# Engineering a nanobody against SarZ

The target was the HTH-type transcriptional regulator SarZ from Holdemania.

Target sequence: MKRIRRCLMQVSFSYLICQLRKDYTAFLQSRLDAFELTVGLFPYLIYLEHAGACTPSAMAKQLRQDNGHITRCLDKLEKLDCLKRCRSEQDGRAFVVSLTEKGRQICQEITAANRQWEQRALENLSEDQKNQLNQLLIQVVQDLRPAR

Starting nanobody, numbered sequentially rather than by an antibody scheme: EVQLVESGGGLVQPGGSLRLSCAASGFTDDSFLDSWVRQAPGKGLEWIGRIDPEGFPNYNPSLKSLVTISRDNSKNTLYLQMNSLRAEDTATYYCARAQFDLLDGLFLRPKMVYWGQGTTVTVSS

Predicted complex (target, then binder):
Amino acid sequence: MKRIRRCLMQVSFSYLICQLRKDYTAFLQSRLDAFELTVGLFPYLIYLEHAGACTPSAMAKQLRQDNGHITRCLDKLEKLDCLKRCRSEQDGRAFVVSLTEKGRQICQEITAANRQWEQRALENLSEDQKNQLNQLLIQVVQDLRPAR
Amino acid sequence: EVQLVESGGGLVQPGGSLRLSCAASGFTDDSFLDSWVRQAPGKGLEWIGRIDPEGFPNYNPSLKSLVTISRDNSKNTLYLQMNSLRAEDTATYYCARAQFDLLDGLFLRPKMVYWGQGTTVTVSS
């Protein structure tokens, strides 16, 4: 069943982007609240799910972020029992971080919730419309970002 | 211009050892997560392991005792050492190179993923 707005108004592309980001970020934060996490801390858990155990300096290098910032984020995640630190056997002056079982479960639940959000957000579009929307957005993003 | 080229495959006896190489060229960045992946005939892709920019490896637990991943940054070459090979290790072996991006400090996504062409290992008497 299609929804019709009570009043049609002309909206800009930039406004639509801001509205979508706001809705998605609020959704993500609402699901992370159950785990006492913020949207700003969650990416480091997802990185560990992809990369496995690593040093904080390797994470900072890979994500192109400041080592001090990474250390502070990892400290918070460790206090929440989402990751654990051990000494590296390869370099006794470095620590290796890895996901705890809690951290792995959070990654799995949020990933599943994210798929559900996307399905619901696009549920009133046909498959052809979804594909077209995706291809158009890819083109716009690529045109705004220089090739690297 | 960027290129990943695997080498070192071939025929090997059961119980034997083999070292595969993956030479990288044309890359201007050194902050990659490098992986070895294999595909046995008629099967899906099986992750073997990865090595981070600082040289720390992570392995598929089912293969951990049989493989070692290393990298020589001076040669820009990734290695896979395989020991005690079995017939089920017959596969095409690929190296892959990934870089991640953290959009606005909030969203992790792969920035780019590159694959080599593969090298075939056959374990047979």

All structures and outcomes here were computed predictions, and none was tested by experiment.

## The CDR2 edge and the CDR3 hydrophobic patch

The first variant combined L33N/D52L/L108I, and its predicted affinity was lower than that of the starting design. Originally, binder Leu33 lay against target Ala51, binder Asp52 against target Ala58, and binder Leu108 against target Ile46 and Tyr47. The variant could not be placed reliably on the target, and no single mutation could be blamed. The starting design remained the incumbent.

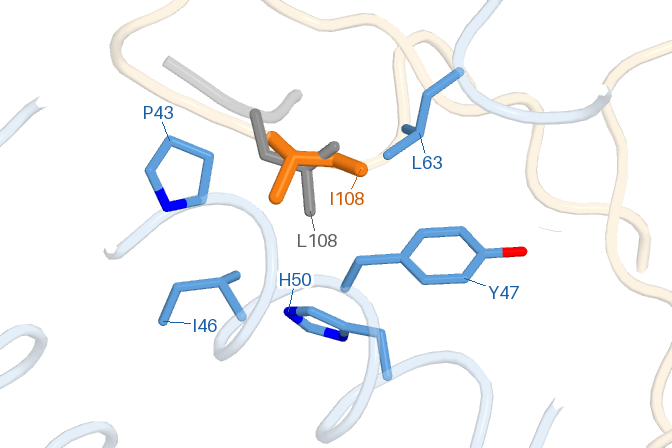
Binder mutation L108I near target Ile46, Tyr47 and His50, with the old side chain gray, the new one orange and target residues blue. Dashes in these pictures mark polar contacts in a single prediction; the discussion ignores those that don't recur across predictions.

N58H was predicted to diminish binding. Binder Asn58 had rested on the target's Gly52–Ala53 loop and hydrogen-bonded to the backbone of Ala51 and Ala53. No dependable pose emerged with histidine, but its bulkier ring may have been unable to reproduce the amide's bonding geometry.

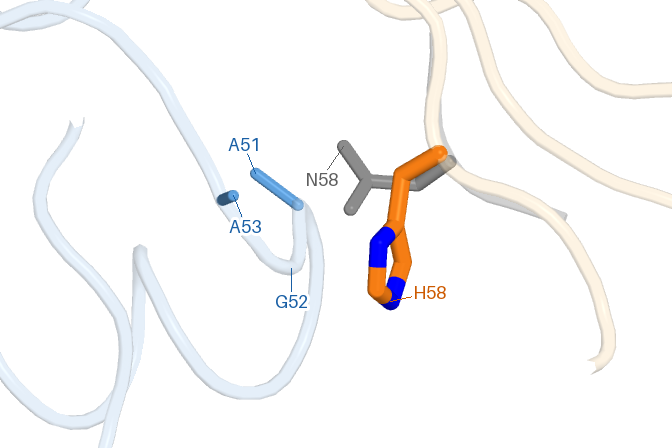
Binder mutation N58H beside target Ala51, Gly52 and Ala53.

With N58A/L102F/F107L, predicted affinity decreased sharply. Alanine removed the amide of binder Asn58, while the other mutations altered Leu102, which had touched target Pro43, Tyr44 and Gln65, and Phe107, which had touched target Tyr24 and Leu28. The new complex was too uncertain to interpret, and the loss could not be divided among the mutations.

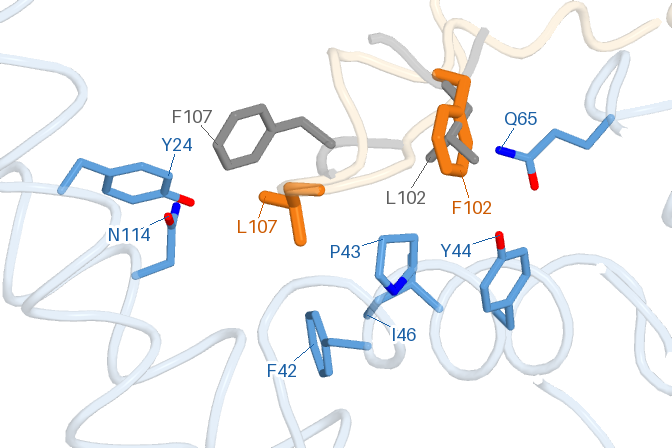
Binder mutations L102F/F107L with target Tyr24, Pro43, Tyr44 and Gln65.

## CDR1 and the target's Lys61–Arg64 segment

D29A left predicted affinity about the same and was not kept. Binder Asp29 had formed a salt bridge with target Arg64, whereas alanine made no lasting contact. Binder Arg109 also came near the like-charged target Arg145. The bridge apparently contributed little, as is common when water competes for charged groups.

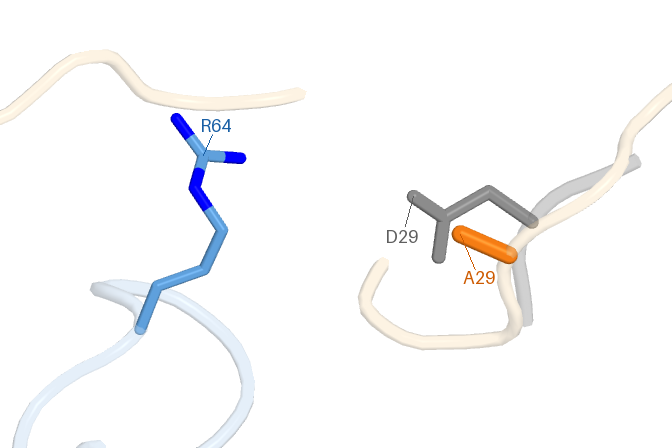
Binder mutation D29A near target Arg64.

S31N was predicted to boost binding, and this variant became the incumbent. Binder Ser31 had touched target Lys61 and bonded through its own backbone to target Gln62. Asparagine preserved these contacts and added hydrogen bonds to Gln62 and the Lys61 backbone. Its longer reach may have helped, but so may changes elsewhere: binder Arg50 settled against target His50, binder Glu54 bonded to the backbone of target Ala58, and binder Pro57 met target Gln90.

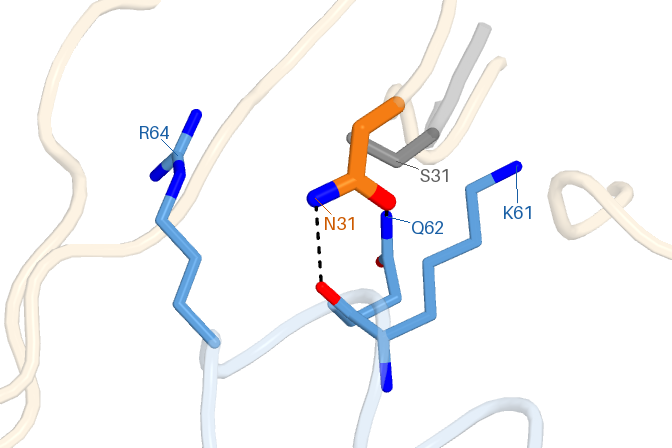
Binder mutation S31N beside target Lys61, Gln62 and Arg64.

## The target's Ala51–Thr55 segment and nearby helices

Predicted affinity was lower with N58V, so the incumbent stood. Valine still touched target Ala53 but could not make the side-chain hydrogen bonds that binder Asn58 had made to the target backbone. Binder Leu108 also left target Ile46, while binder Pro110 reached target His50. The result suggested that the backbone at target Ala51 and Ala53 needed a polar partner.

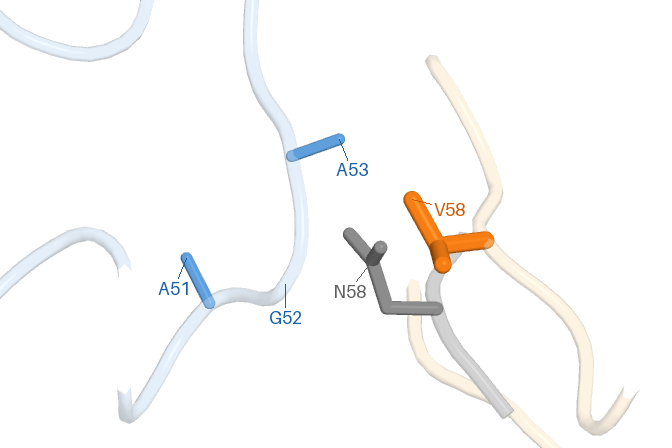
Binder mutation N58V beside target Ala51, Gly52 and Ala53.

F56Y increased predicted affinity and joined S31N in the incumbent. Binder Phe56 had lain against target Ala53, Gln90 and Val96. Tyrosine retained these neighbors and also reached target Ser88. Its hydroxyl plausibly suited this polar loop while the ring preserved the existing fit, although no new hydrogen bond was seen.

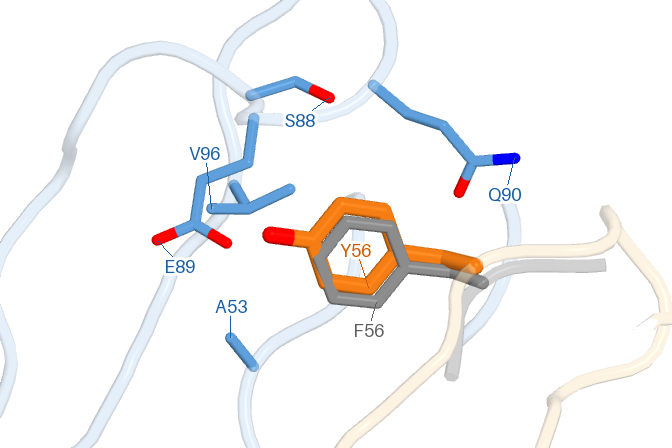
Binder mutation F56Y with target Ala53, Ser88, Gln90 and Val96.

L106F made no clear difference to predicted affinity and was set aside. Binder Leu106 had touched target Val39, and phenylalanine extended the contact to target Arg21, Tyr24 and Leu28. Touching more of the target was therefore not enough in itself to improve the prediction.

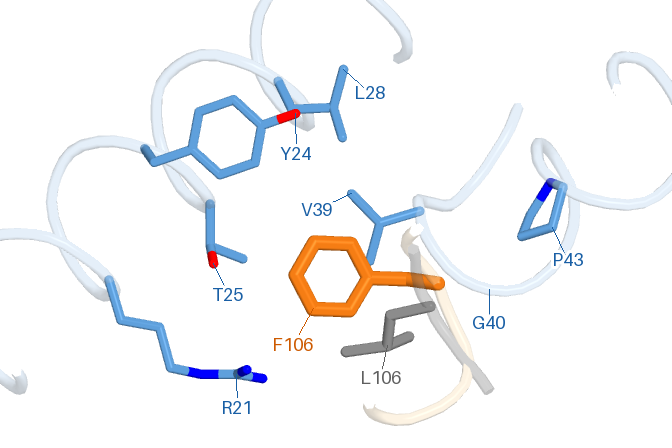
Binder mutation L106F among target Arg21, Tyr24, Leu28 and Val39.

For L33F/D52N/N58V, predicted affinity was higher, and all three mutations entered the incumbent. Binder Leu33 had touched only target Ala51, whereas phenylalanine also reached target Tyr47, His50 and Gln62. Binder Asp52 had merely grazed target Cys54 and Ala58, but asparagine nestled against target Ala51 and hydrogen-bonded to the backbone of Ala51 and Ala53. Binder position 58 gave up its bonds to those same residues and, as valine, only brushed the surface.

Asn52 thus appeared to take over the role of Asn58 in the binder, which would explain why N58V was tolerated here after being unfavorable alone. Unlike aspartate, asparagine can donate hydrogen bonds to backbone carbonyls. The gain could not be assigned to one mutation, and it came despite losses that included the bridge from binder Asp29 to target Arg64 and the bond from binder Asn31 to the target Lys61 backbone.

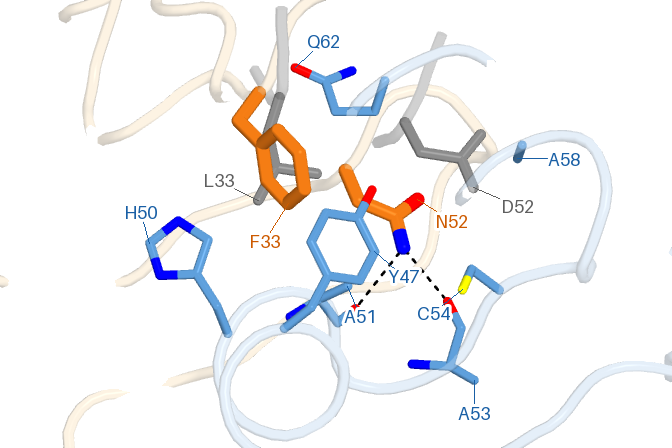
Binder mutations L33F/D52N with target Tyr47, His50, Ala51, Ala53 and Gln62.

After E54Q, predicted affinity was essentially unchanged, and the incumbent kept glutamate. Both side chains hydrogen-bonded to target Thr55, including its backbone, and lay against target Thr55 and Ala58. Glutamine also touched target Cys54. The negative charge seemed dispensable when a neutral amide could make the same bonds.

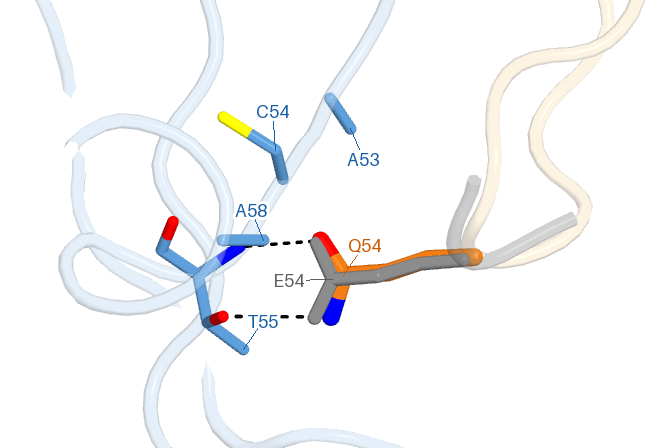
Binder mutation E54Q beside target Cys54, Thr55 and Ala58.

## CDR3 and the target's Pro43–His50 helix

L108P decreased predicted affinity. Binder Leu108 had covered target Tyr47 and His50, but proline sat against Pro43 and Ile46, earlier in that helix. Binder Asp104 lost its salt bridge to target Arg21, and binder Phe107 traded target Tyr24 for Phe42. New contacts, including a bridge from binder Asp101 to target Arg145, evidently did not compensate. The short, rigid proline may have reshaped CDR3 and left target His50 less well covered.

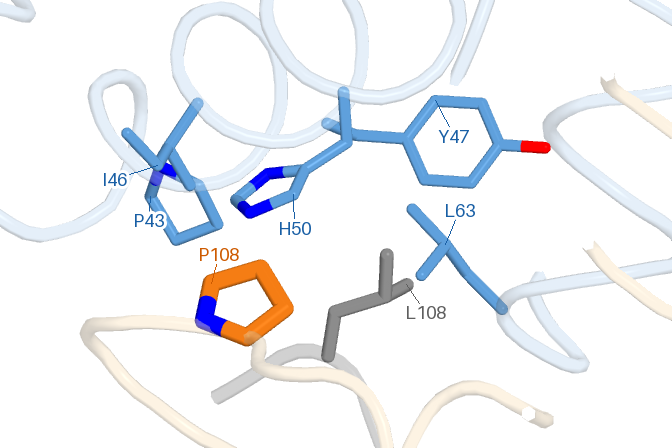
Binder mutation L108P along target Pro43, Ile46, Tyr47 and His50.

The A98E variant had lower predicted affinity than the incumbent. Binder Ala98 had made no persistent contact, whereas glutamate hydrogen-bonded to target His50, and the backbone of binder Gly55 gained a bond to target Gln90. These gains did not explain the result. One possibility was the cost of partly burying a charge at the base of CDR3.

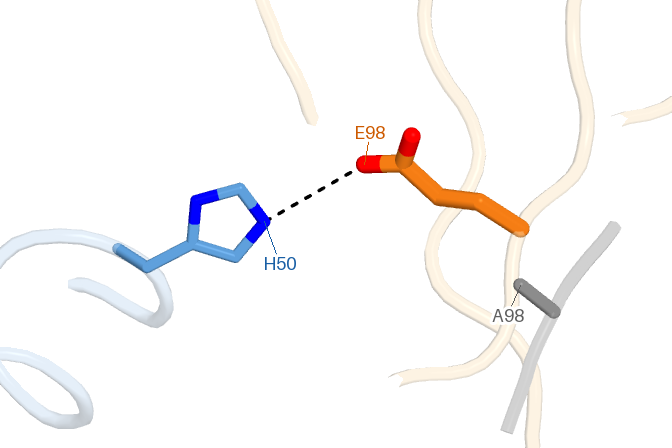
Binder mutation A98E near target His50.

Together, F32Y/F107S/L108P were predicted to diminish binding. Binder position 32 made no stable contact with either ring. Serine at binder position 107 lost the contact with target Tyr24, and proline at 108 left target Tyr47 and His50, only skimming Arg115. Binder Asn31 and Phe33 also lost their close fit against target Lys61 and Gln62, respectively. Removing large hydrophobic side chains from CDR3 was a likely cause, though their separate shares were unknown.

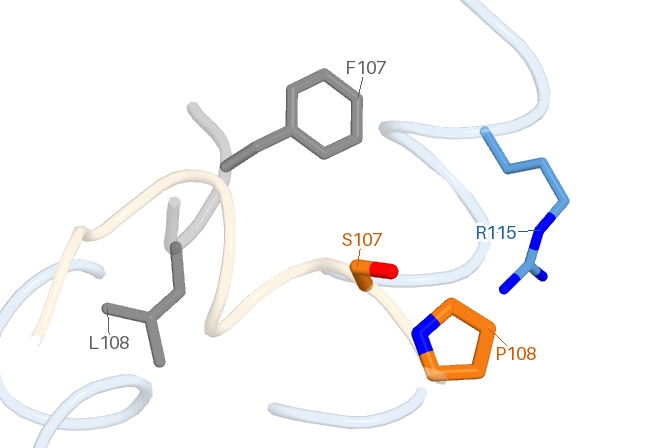
Binder mutations F107S/L108P near target Arg115, with the old binder laid onto the new pose.

R109E had little effect on predicted affinity and was not adopted. Neither arginine nor glutamate engaged the target consistently, although binder Leu102 gained a contact with target Tyr44. Tolerance of a charge reversal fitted a side chain lying outside the working interface.

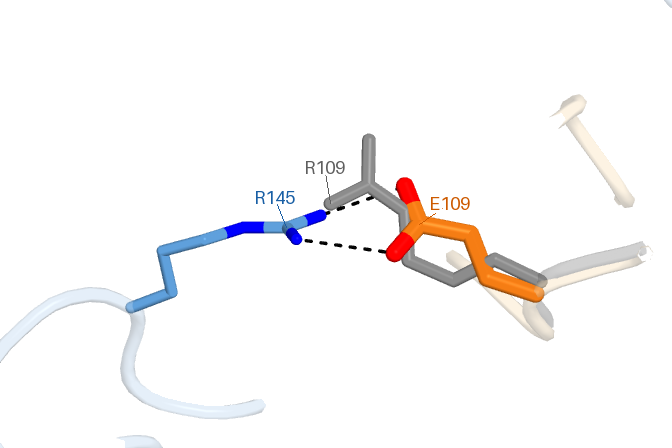
Binder mutation R109E with target Arg145.

With L102F alone, predicted affinity decreased. Leucine and phenylalanine both touched target Pro43 and Leu63, so the immediate partners offered no explanation. Farther away, binder Asn31 no longer rested on target Lys61, nor binder Phe33 on target Gln62, while binder Asp101 and Phe107 gained contacts with target Arg145 and Asn114, respectively. The larger ring may have shifted the nanobody at the expense of CDR1, at least with the rest of CDR3 unchanged.

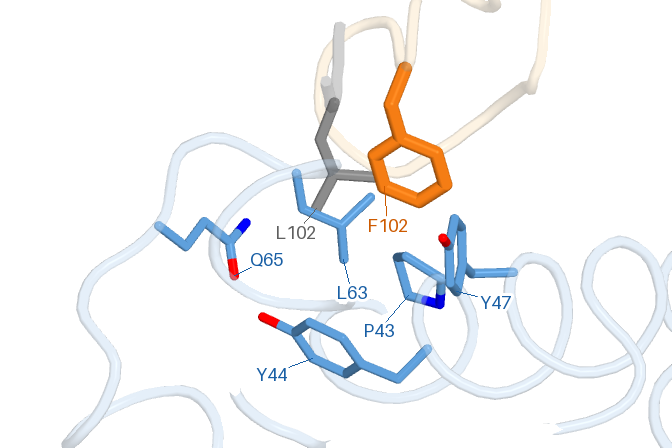
Binder mutation L102F among target Pro43, Tyr44, Tyr47 and Leu63.

## Around target Gln62 and Leu63

N31D left predicted affinity roughly level, and the incumbent retained asparagine. Binder Asn31 had leaned on target Lys61 and hydrogen-bonded to target Gln62, whereas aspartate made only glancing contact with them. The contacts did not account for this tolerance. Attraction to the nearby lysine might have offset the lost bonds.

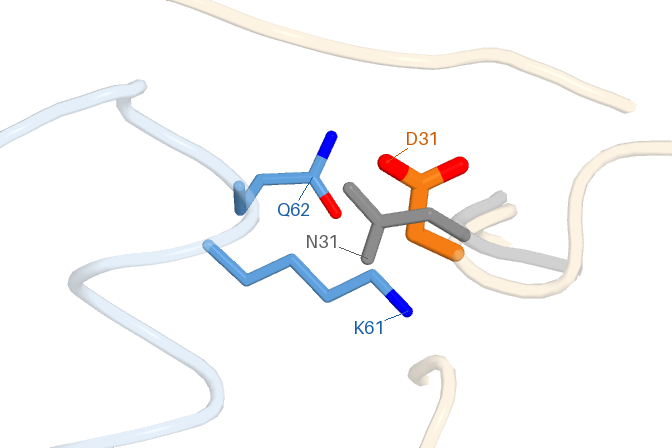
Binder mutation N31D beside target Lys61 and Gln62.

L102F/L108P/P110L gave about the same predicted affinity as the incumbent and did not replace it. Binder Phe102 lost leucine's contacts with target Pro43 and Leu63, and binder Pro108 again lay against target Pro43 and Ile46. However, binder Leu110 reached target His50, where Pro110 had made no sustained contact, and binder Phe100 met target Tyr47. Because L102F and L108P had each been unfavorable alone, the effects seemed to depend on context. Leu110 may have restored the cover over target His50 that Leu108 had provided, but P110L was never tested separately.

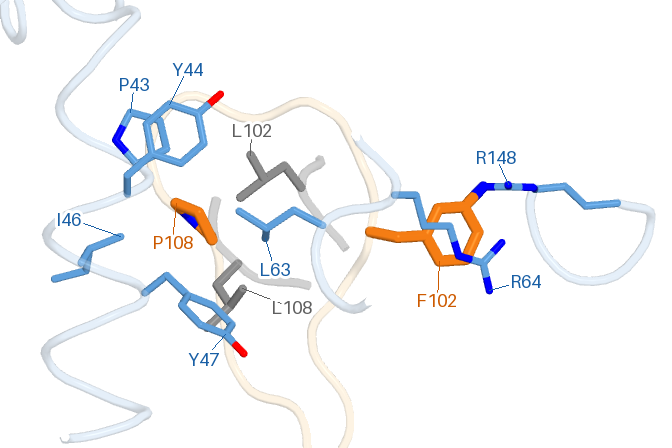
Binder mutations L102F/L108P with target Pro43, Ile46, Tyr47 and Leu63.

P53E was predicted to diminish binding greatly. Binder Pro53 had only brushed target Gln62, and glutamate found no stable partner. Next door, however, binder Asn52 lost both its close contact with target Ala51 and its hydrogen bond to that residue's backbone. Proline probably mattered by holding CDR2 in a shape that positioned its neighbor.

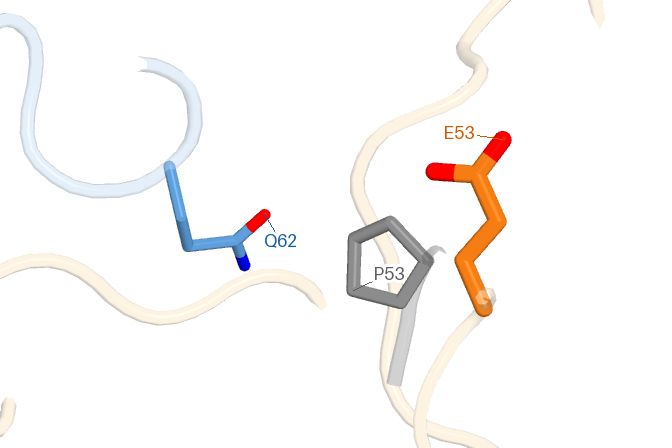
Binder mutation P53E near target Gln62.

## The whole interface

The best design carried S31N/L33F/D52N/F56Y/N58V. Its predicted affinity was far higher than that of the starting nanobody, and its interface was modelled with confidence.

Final sequence: EVQLVESGGGLVQPGGSLRLSCAASGFTDDNFFDSWVRQAPGKGLEWIGRINPEGYPVYNPSLKSLVTISRDNSKNTLYLQMNSLRAEDTATYYCARAQFDLLDGLFLRPKMVYWGQGTTVTVSS

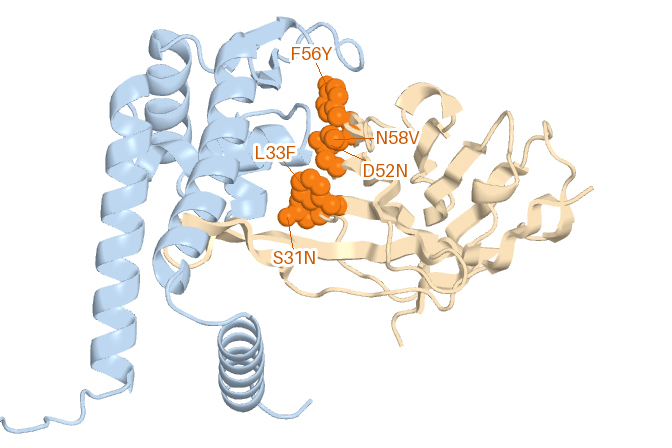
The final complex, with the target pale blue, the binder pale orange and side chains that differ from the start as orange spheres.

The predictions favored a binder that offered an amide to the backbone of target Ala51 and Ala53. In the best design this came from binder Asn52, probably positioned by Pro53. Nearby, they favored tyrosine at binder position 56, against target Ala53 and Val96, and accepted glutamate or glutamine at 54 for bonding to target Thr55.

Around target Tyr47 and His50, the favored surface was large and hydrophobic, supplied by binder Phe33, Phe100 and Leu108, with binder Arg50 bonding to the His50 backbone. Leucine suited binder position 102, against target Pro43 and Leu63, and binder Phe107 covered target Tyr24. Beside target Lys61 and Gln62, asparagine was preferred to serine at binder position 31, with aspartate comparable. Salt bridges from binder Asp30 to target Lys61 and from binder Asp104 to target Arg21 were also present, though never tested directly.

The predictions disfavored leaving the target's Ala51–Ala53 backbone without a partner, placing glutamate at binder position 53 or 98, and introducing phenylalanine at 102 or proline at 108 without compensating changes. Added contacts did not reliably raise predicted affinity, so each mutation had to be judged together with its effects on neighboring residues.